# Mutating an antibody Fv against a winged helix DNA-binding protein

The target, a winged helix DNA-binding protein from Actinomycetota: MAEWSFLTKHAAVLLCIAQDPGARLRDIAAAVDVTERTAHGIVADLAEGGYVVKKREGRRNSYQIQPHLPLHTPVGRERTIGEVLGVLMDGSTKRRSQRRA

The starting Fv: VH: DVQLQESGPSLVKPSQTLSLTCSVTGDLEEFEGLSWIRKFPGNRLEYMGYVDESDSVDYNPSLKSRISITRDTSKNQYYLDLNSVTTEDTATYYCANFAPRYWGQGTLVTVSA VL: DIVLTQSPATLSVTPGNSVSLSCRASQSVDNELHWYQQKSHESPRLLIKYASTRVSGIPSRFSGSGSGTDFTLSINSVETEDFGMYFCQQDKTNLVTFGGGTKLEIK

Modelled complex:
Amino acid sequence: MAEWSFLTKHAAVLLCIAQDPGARLRDIAAAVDVTERTAHGIVADLAEGGYVVKKREGRRNSYQIQPHLPLHTPVGRERTIGEVLGVLMDGSTKRRSQRRA
Amino acid sequence: DVQLQESGPSLVKPSQTLSLTCSVTGDLEEFEGLSWIRKFPGNRLEYMGYVDESDSVDYNPSLKSRISITRDTSKNQYYLDLNSVTTEDTATYYCANFAPRYWGQGTLVTVSA
Amino acid sequence: DIVLTQSPATLSVTPGNSVSLSCRASQSVDNELHWYQQKSHESPRLLIKYASTRVSGIPSRFSGSGSGTDFTLSINSVETEDFGMYFCQQDKTNLVTFGGGTKLEIK
Repeated sequence: MAEWSFLTKHAAVLLCIAQDPGARLRDIAAAVDVTERTAHGIVADLAEGGYVVKKREGRRNSYQIQPHLPLHTPVGRERTIGEVLGVLMDGSTKRRSQRRA
Repeated sequence: DVQLQESGPSLVKPSQTLSLTCSVTGDLEEFEGLSWIRKFPGNRLEYMGYVDESDSVDYNPSLKSRISITRDTSKNQYYLDLNSVTTEDTATYYCANFAPRYWGQGTLVTVSA
Repeated sequence: DIVLTQSPATLSVTPGNSVSLSCRASQSVDNELHWYQQKSHESPRLLIKYASTRVSGIPSRFSGSGSGTDFTLSINSVETEDFGMYFCQQDKTNLVTFGGGTKLEIK
């Protein structure tokens, strides 16, 4: 059976962040099945594209998603990442507690 | 953007400790840790190890008995100590971010008597 | 340790021609294979990440392909500024390793 996923690792990392904005990179890496170095690189890609803003909150990082931005894809750009993440998270059980500081 | 600059001696005698400093400036909120990599004569690259933002380290097993990577967060400086050097440790030493994606300019260290 | 074998060791090319550089891993690294360029007296520059994703600012004549154990960096219509060393790097495992490099030189 070939190993594949509907989501890229970048999308999976975004979903992890949406579910827990204060997640540690090692926990994100474990959830997505990548090394911690790869998780750092993916978060850097997302930050470079403007999709997350990293904040240092005490001794941990906190990530703020920019949900208004369009999908990073050649198709479906009329949708935002916030719309897609909302569907995937089943928002009935998740509250966003992002702060801009 | 983040800027990385290596500094330290260019000549070290055999059996001594090679000590280098990497100074990090720029947008430090994006900086999450630091790696050391060296390039030998003949262009072979070797990953030496890293220290992350939690002071967790991981070293190349071939260097584990001789290497120490530390940092001083108040100065935004990272340090490489390599003990008991030989002429085989002659290389250009680079610091780079954790991933590594951004590399310093590198500093050549020659080990000779 | 994952060994990355690059071939050829040296590739001589006339500007304007296209080339392909090979990197073979001793075990699967999935798509966690990256390509760097290093010119004389310069630091390595990341060209391609995750086997095929070109880094922002890198000319479109550079492209990467492959997955698992066999990877290729292609340069269409080589320009004079492209000569130098090319390295592959994997980070599938905790110990990062690099290939031995391919020197791209003018024919």

The site spans helical residues, including His10, Arg26, Glu36, Arg37, His40 and Asp45, strand residues such as Lys54, Arg56 and Asn61, and nearby loops. Binder residues are marked HC (heavy chain) or LC (light chain), and unmarked residues are the target's. Numbering is sequential along each chain.

All structures and binding outcomes here are computed predictions, not measurements. The starting Fv, which the model cannot place confidently, is the first running best.

## Design 1: CDR-H3

Q: Judge HC Ala99Phe with HC Arg101Trp: does predicted binding drop?

A: Yes, it drops, and neither mutation is kept. Both introduce bulky aromatic rings, and one removes a positive charge. With no reliable pose before or after, contacts cannot explain the result.

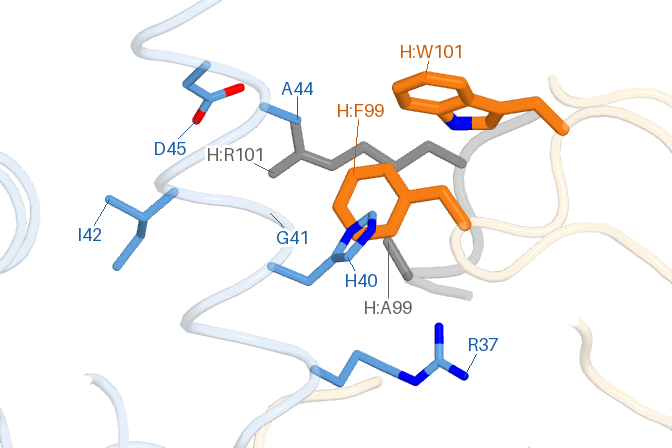
HC Ala99Phe and HC Arg101Trp near Arg37, His40 and Asp45, with old side chains gray, new ones orange and target residues blue. The close-ups each come from a single predicted structure, whose polar contacts are dashed; the text goes by what most predictions agree on, which may be fewer bonds.

## Design 2: CDR-L3

Q: Relative to the running best, would LC Val96Ala be expected to raise or lower binding?

A: Raise it greatly, most likely, and this becomes the running best. A credible pose emerges, with the alanine just grazing Arg37. Since it contributes so little contact itself, the smaller side chain may help by leaving room for the arginine.

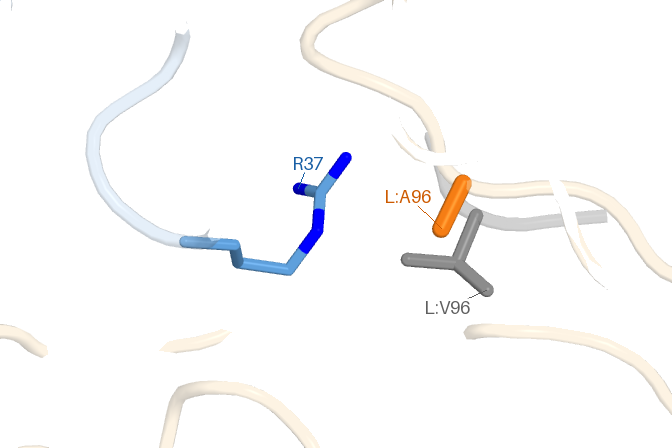
LC Val96Ala beside Arg37.

## Design 3: CDR-H3

Q: Compare HC Phe98Leu with the running best: which is predicted to bind more tightly?

A: The variant, which is carried forward. Phenylalanine lies against Leu25, Glu36, Arg37 and His40, while leucine keeps only Glu36 and His40. However, HC Asn97 now meets His40, and the HC Ala99 backbone hydrogen-bonds to it. Removing the ring may let the loop settle around this histidine.

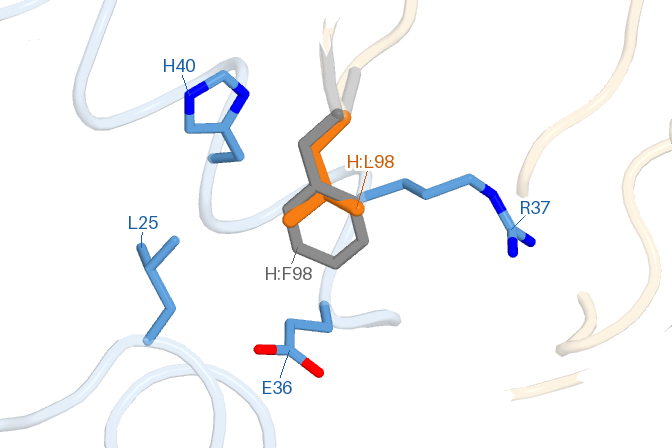
HC Phe98Leu with Leu25, Glu36, Arg37 and His40.

## Design 4: CDR-H2 and CDR-H3

Q: Is predicted binding lost with HC Ser54Asp and HC Ala99Ser?

A: No, it is gained, and both join the running best. HC Ser54 only brushes Arg24, whereas aspartate forms salt bridges with Arg24 and Arg26. HC Ser99 keeps the backbone hydrogen bond to His40 and adds packing against it. Charge pairing and a closer fit are both plausible, but their contributions cannot be separated.

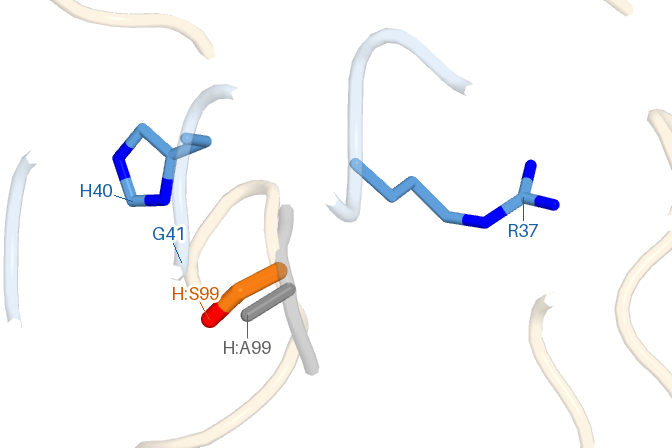
HC Ala99Ser with Arg37, His40 and Gly41.

## Design 5: CDR-H1

Q: Judge HC Glu29Ile: does modelled binding drop?

A: Yes, so the glutamate stays. It rests against Lys54 and forms a salt bridge with it, while isoleucine finds no lasting contact. The bridge from HC Asp54 to Arg26 also disappears, suggesting that the charge pair at Lys54 helps position the wider interface.

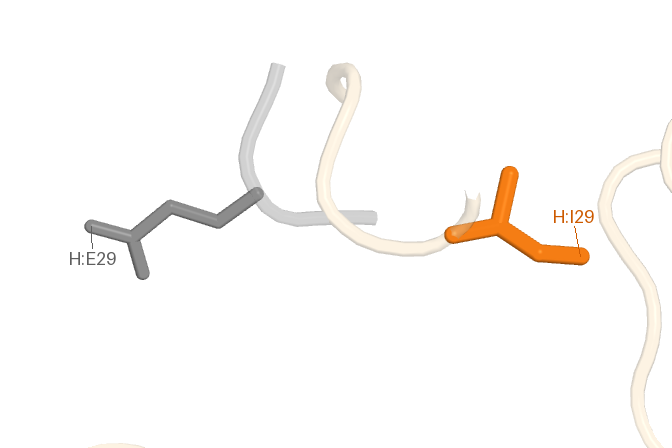
HC Glu29Ile, with the old binder laid onto the new pose and no target residue near enough to draw.

## Design 6: CDR-H1

Q: Would HC Phe31Asn be expected to raise or lower binding?

A: Neither, most likely, and it is not kept. Phenylalanine leans on Arg56. Asparagine instead hydrogen-bonds to Arg56 and Asn61 and touches Arg59 and Arg60. This polar patch apparently accepts either a ring or an amide.

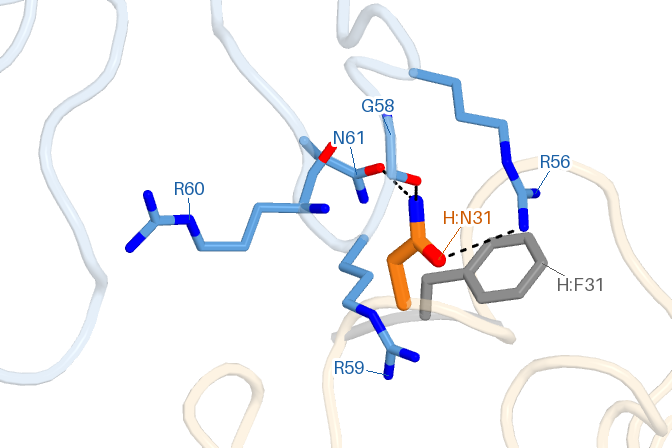
HC Phe31Asn with Arg56, Arg59, Arg60 and Asn61.

## Design 7: CDR-H1 and CDR-L3

Q: Compare HC Glu32Asp plus LC Asn94Asp with the running best: which is predicted to bind more tightly?

A: The running best does, and it stands. HC Asp32 still touches His40 but lacks the glutamate's hydrogen bonds to His40 and Asn61 and its salt bridge with Lys54. LC Asp94 retains the backbone hydrogen bond to Arg37. The visible losses are in the heavy chain, but neither mutation can be blamed individually.

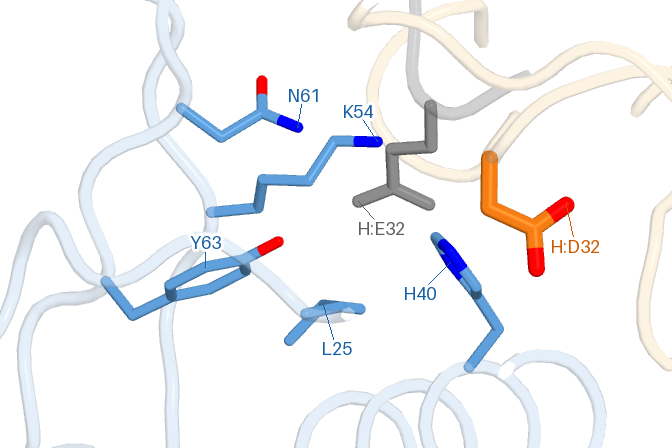
HC Glu32Asp with His40, Lys54 and Asn61.

## Design 8: CDR-H2

Q: Is predicted binding lost with HC Ser56Asp?

A: No, it is roughly preserved, and the running best is unchanged. Serine's faint contact with Arg26 becomes a salt bridge. HC Asp54 already pairs with that arginine, so another carboxylate may have little to add.

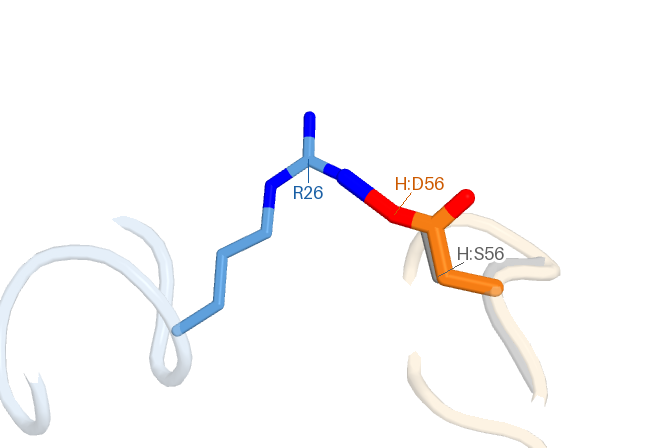
HC Ser56Asp beside Arg26.

## Design 9: CDR-L1 and CDR-L3

Q: Judge LC Asp30Leu with LC Ala96Trp: does predicted binding drop?

A: Yes, steeply, and both are discarded. LC position 30 makes no stable contact either way. Tryptophan presses on Arg37, which alanine only skims, while HC Phe31 loses Arg56 and HC Glu53 stops packing against Arg24 and Leu25. Bulk at LC 96 may displace the binder, consistent with design 2, though the other mutation could contribute.

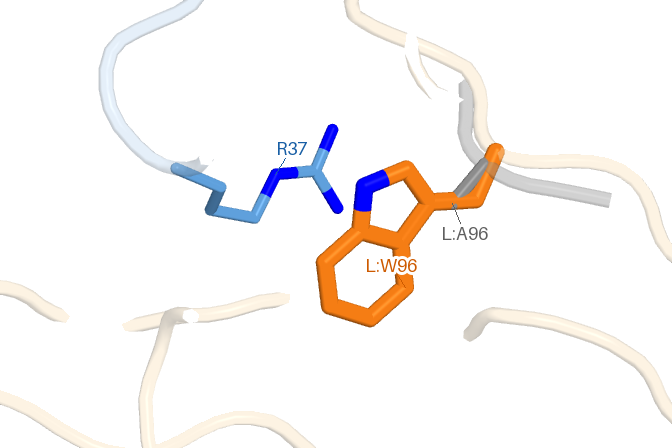
LC Ala96Trp beside Arg37.

## Design 10: CDR-H1

Q: Would HC Phe31Asn with HC Glu32Asp be expected to raise or lower binding?

A: Neither; binding likely stays about level, and the pair is not kept. Asparagine takes over the packing against Arg56. This time aspartate preserves the glutamate's links to His40, Asn61 and Lys54, so shorter reach alone cannot explain design 7. The neighboring residues may matter.

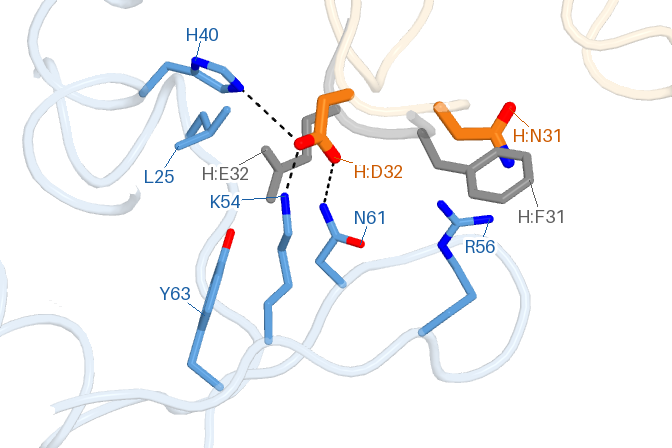
HC Phe31Asn and HC Glu32Asp with His40, Lys54, Arg56 and Asn61.

## Design 11: CDR-L3

Q: Compare LC Asn94Asp alone with the running best: which is predicted to bind more tightly?

A: Neither; they look equivalent, so asparagine stays. Both residues hydrogen-bond to Arg37 through their backbone, and the added charge forms no salt bridge. This points to HC Glu32Asp, or the combination, as the difficulty in design 7.

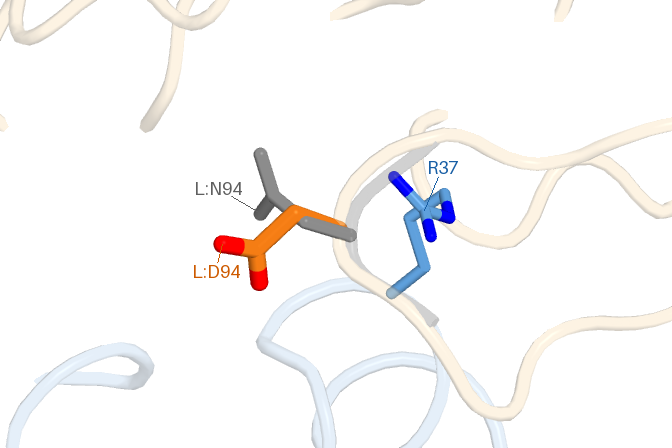
LC Asn94Asp beside Arg37.

## Design 12: CDR-H2

Q: Is predicted binding lost with HC Val57Pro?

A: No, it is about the same, and valine stays. Neither residue holds a contact with the target. Proline restricts the backbone, but the accompanying shifts appear to balance: HC Leu28 gains packing with Asn61, while HC Glu53 loses it with Arg24.

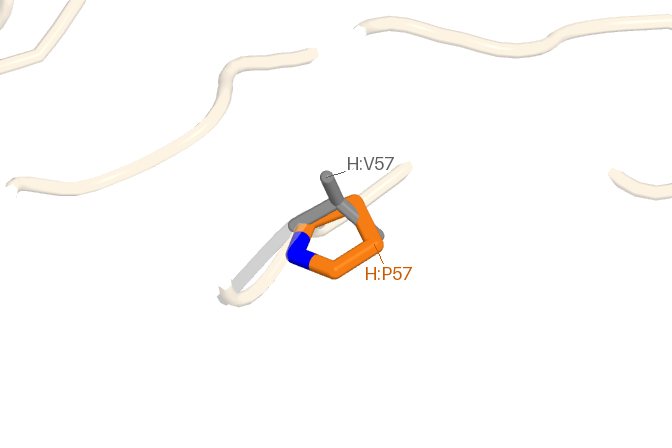
HC Val57Pro, with no target residue near enough to draw.

## Design 13: CDR-H2 and CDR-L2

Q: Judge HC Asp54Glu with LC Tyr50Leu: does modelled binding drop?

A: Yes, sharply, and neither is kept. The longer glutamate still pairs with Arg24 but loses Arg26. LC Tyr50 lies against His10 and Asp45 and hydrogen-bonds to Asp45, whereas leucine, lacking the ring and hydroxyl, scarcely reaches His10. Either loss, or both, could explain the decline.

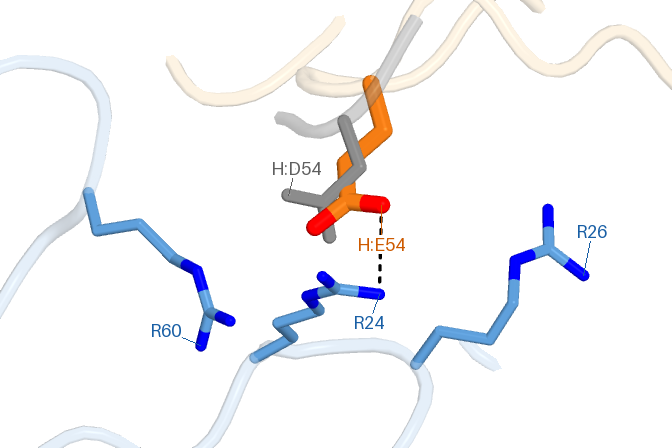
HC Asp54Glu with Arg24, Arg26 and Arg60.

## Design 14: CDR-L3

Q: Would LC Thr93Ser be expected to raise or lower binding?

A: Neither, most likely, so threonine remains. The hydrogen bond to Arg37 comes from the backbone and survives the mutation, which suggests that the methyl group matters little.

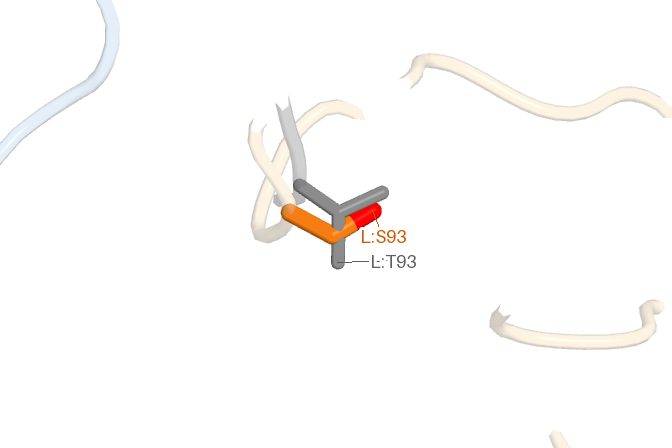
LC Thr93Ser, with no target residue near enough to draw.

## Design 15: CDR-H1 and the LC framework

Q: Compare HC Glu29Arg plus LC Lys49Leu with the running best: which is predicted to bind more tightly?

A: The running best does, and it stands. Arginine replaces the salt bridge to Lys54 with a glancing contact between like charges. LC Lys49 bridges Asp45 and Glu48, while leucine merely brushes Asp45. Design 5 supports a cost at HC 29, but the lysine's share is not isolated.

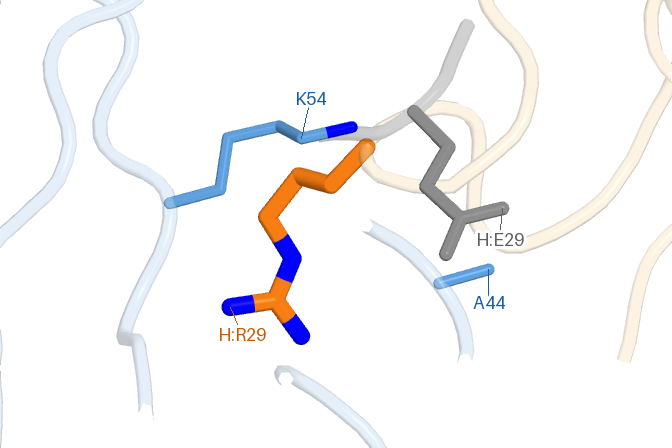
HC Glu29Arg with Ala44 and Lys54.

## What the target favors

The overall best is design 4, carrying LC Val96Ala, HC Phe98Leu, HC Ser54Asp and HC Ala99Ser. It has a confidently modelled interface and is predicted to bind far better than the start.

Its sequence: VH: DVQLQESGPSLVKPSQTLSLTCSVTGDLEEFEGLSWIRKFPGNRLEYMGYVDEDDSVDYNPSLKSRISITRDTSKNQYYLDLNSVTTEDTATYYCANLSPRYWGQGTLVTVSA VL: DIVLTQSPATLSVTPGNSVSLSCRASQSVDNELHWYQQKSHESPRLLIKYASTRVSGIPSRFSGSGSGTDFTLSINSVETEDFGMYFCQQDKTNLATFGGGTKLEIK

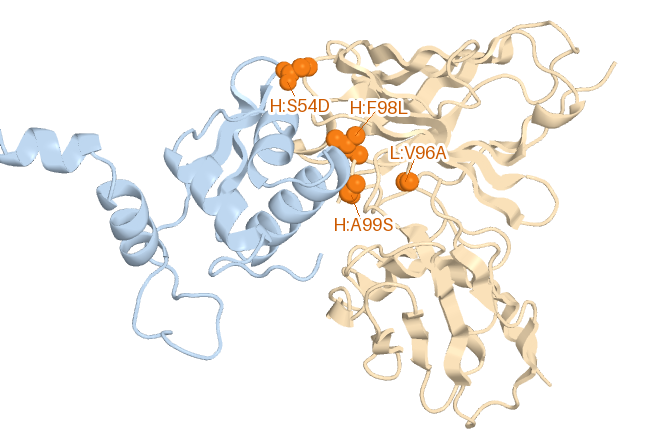
The final complex, with the target pale blue, the binder pale orange and side chains that differ from the start as orange spheres.

The predictions favor acidic residues facing the target's basic patches: HC Glu29 and HC Glu32 at Lys54, HC Glu30 at Arg56, HC Glu53 at Arg24, and HC Asp54 between Arg24 and Arg26. The acidic patch takes the opposite chemistry, with LC Lys49 bridging Asp45 and Glu48, and HC Arg101 and the hydroxyl of LC Tyr50 engaging Asp45.

Around Arg37 and His40, fit appears to matter more than bulk. The models prefer alanine at LC 96 and leucine at HC 98, with a small serine at HC 99. LC Asp91, untested by mutation, pairs with Arg37, while LC 93 and 94 bind it through their backbones. Those two positions and HC 31, 56 and 57 tolerate the single mutations tried, without predicted gain.

The predictions argue against bulk at LC 96 and against removing the acid at HC 29. Less certainly, because the mutations come in pairs, they discourage lengthening HC Asp54 or replacing LC Lys49 or LC Tyr50 with leucine.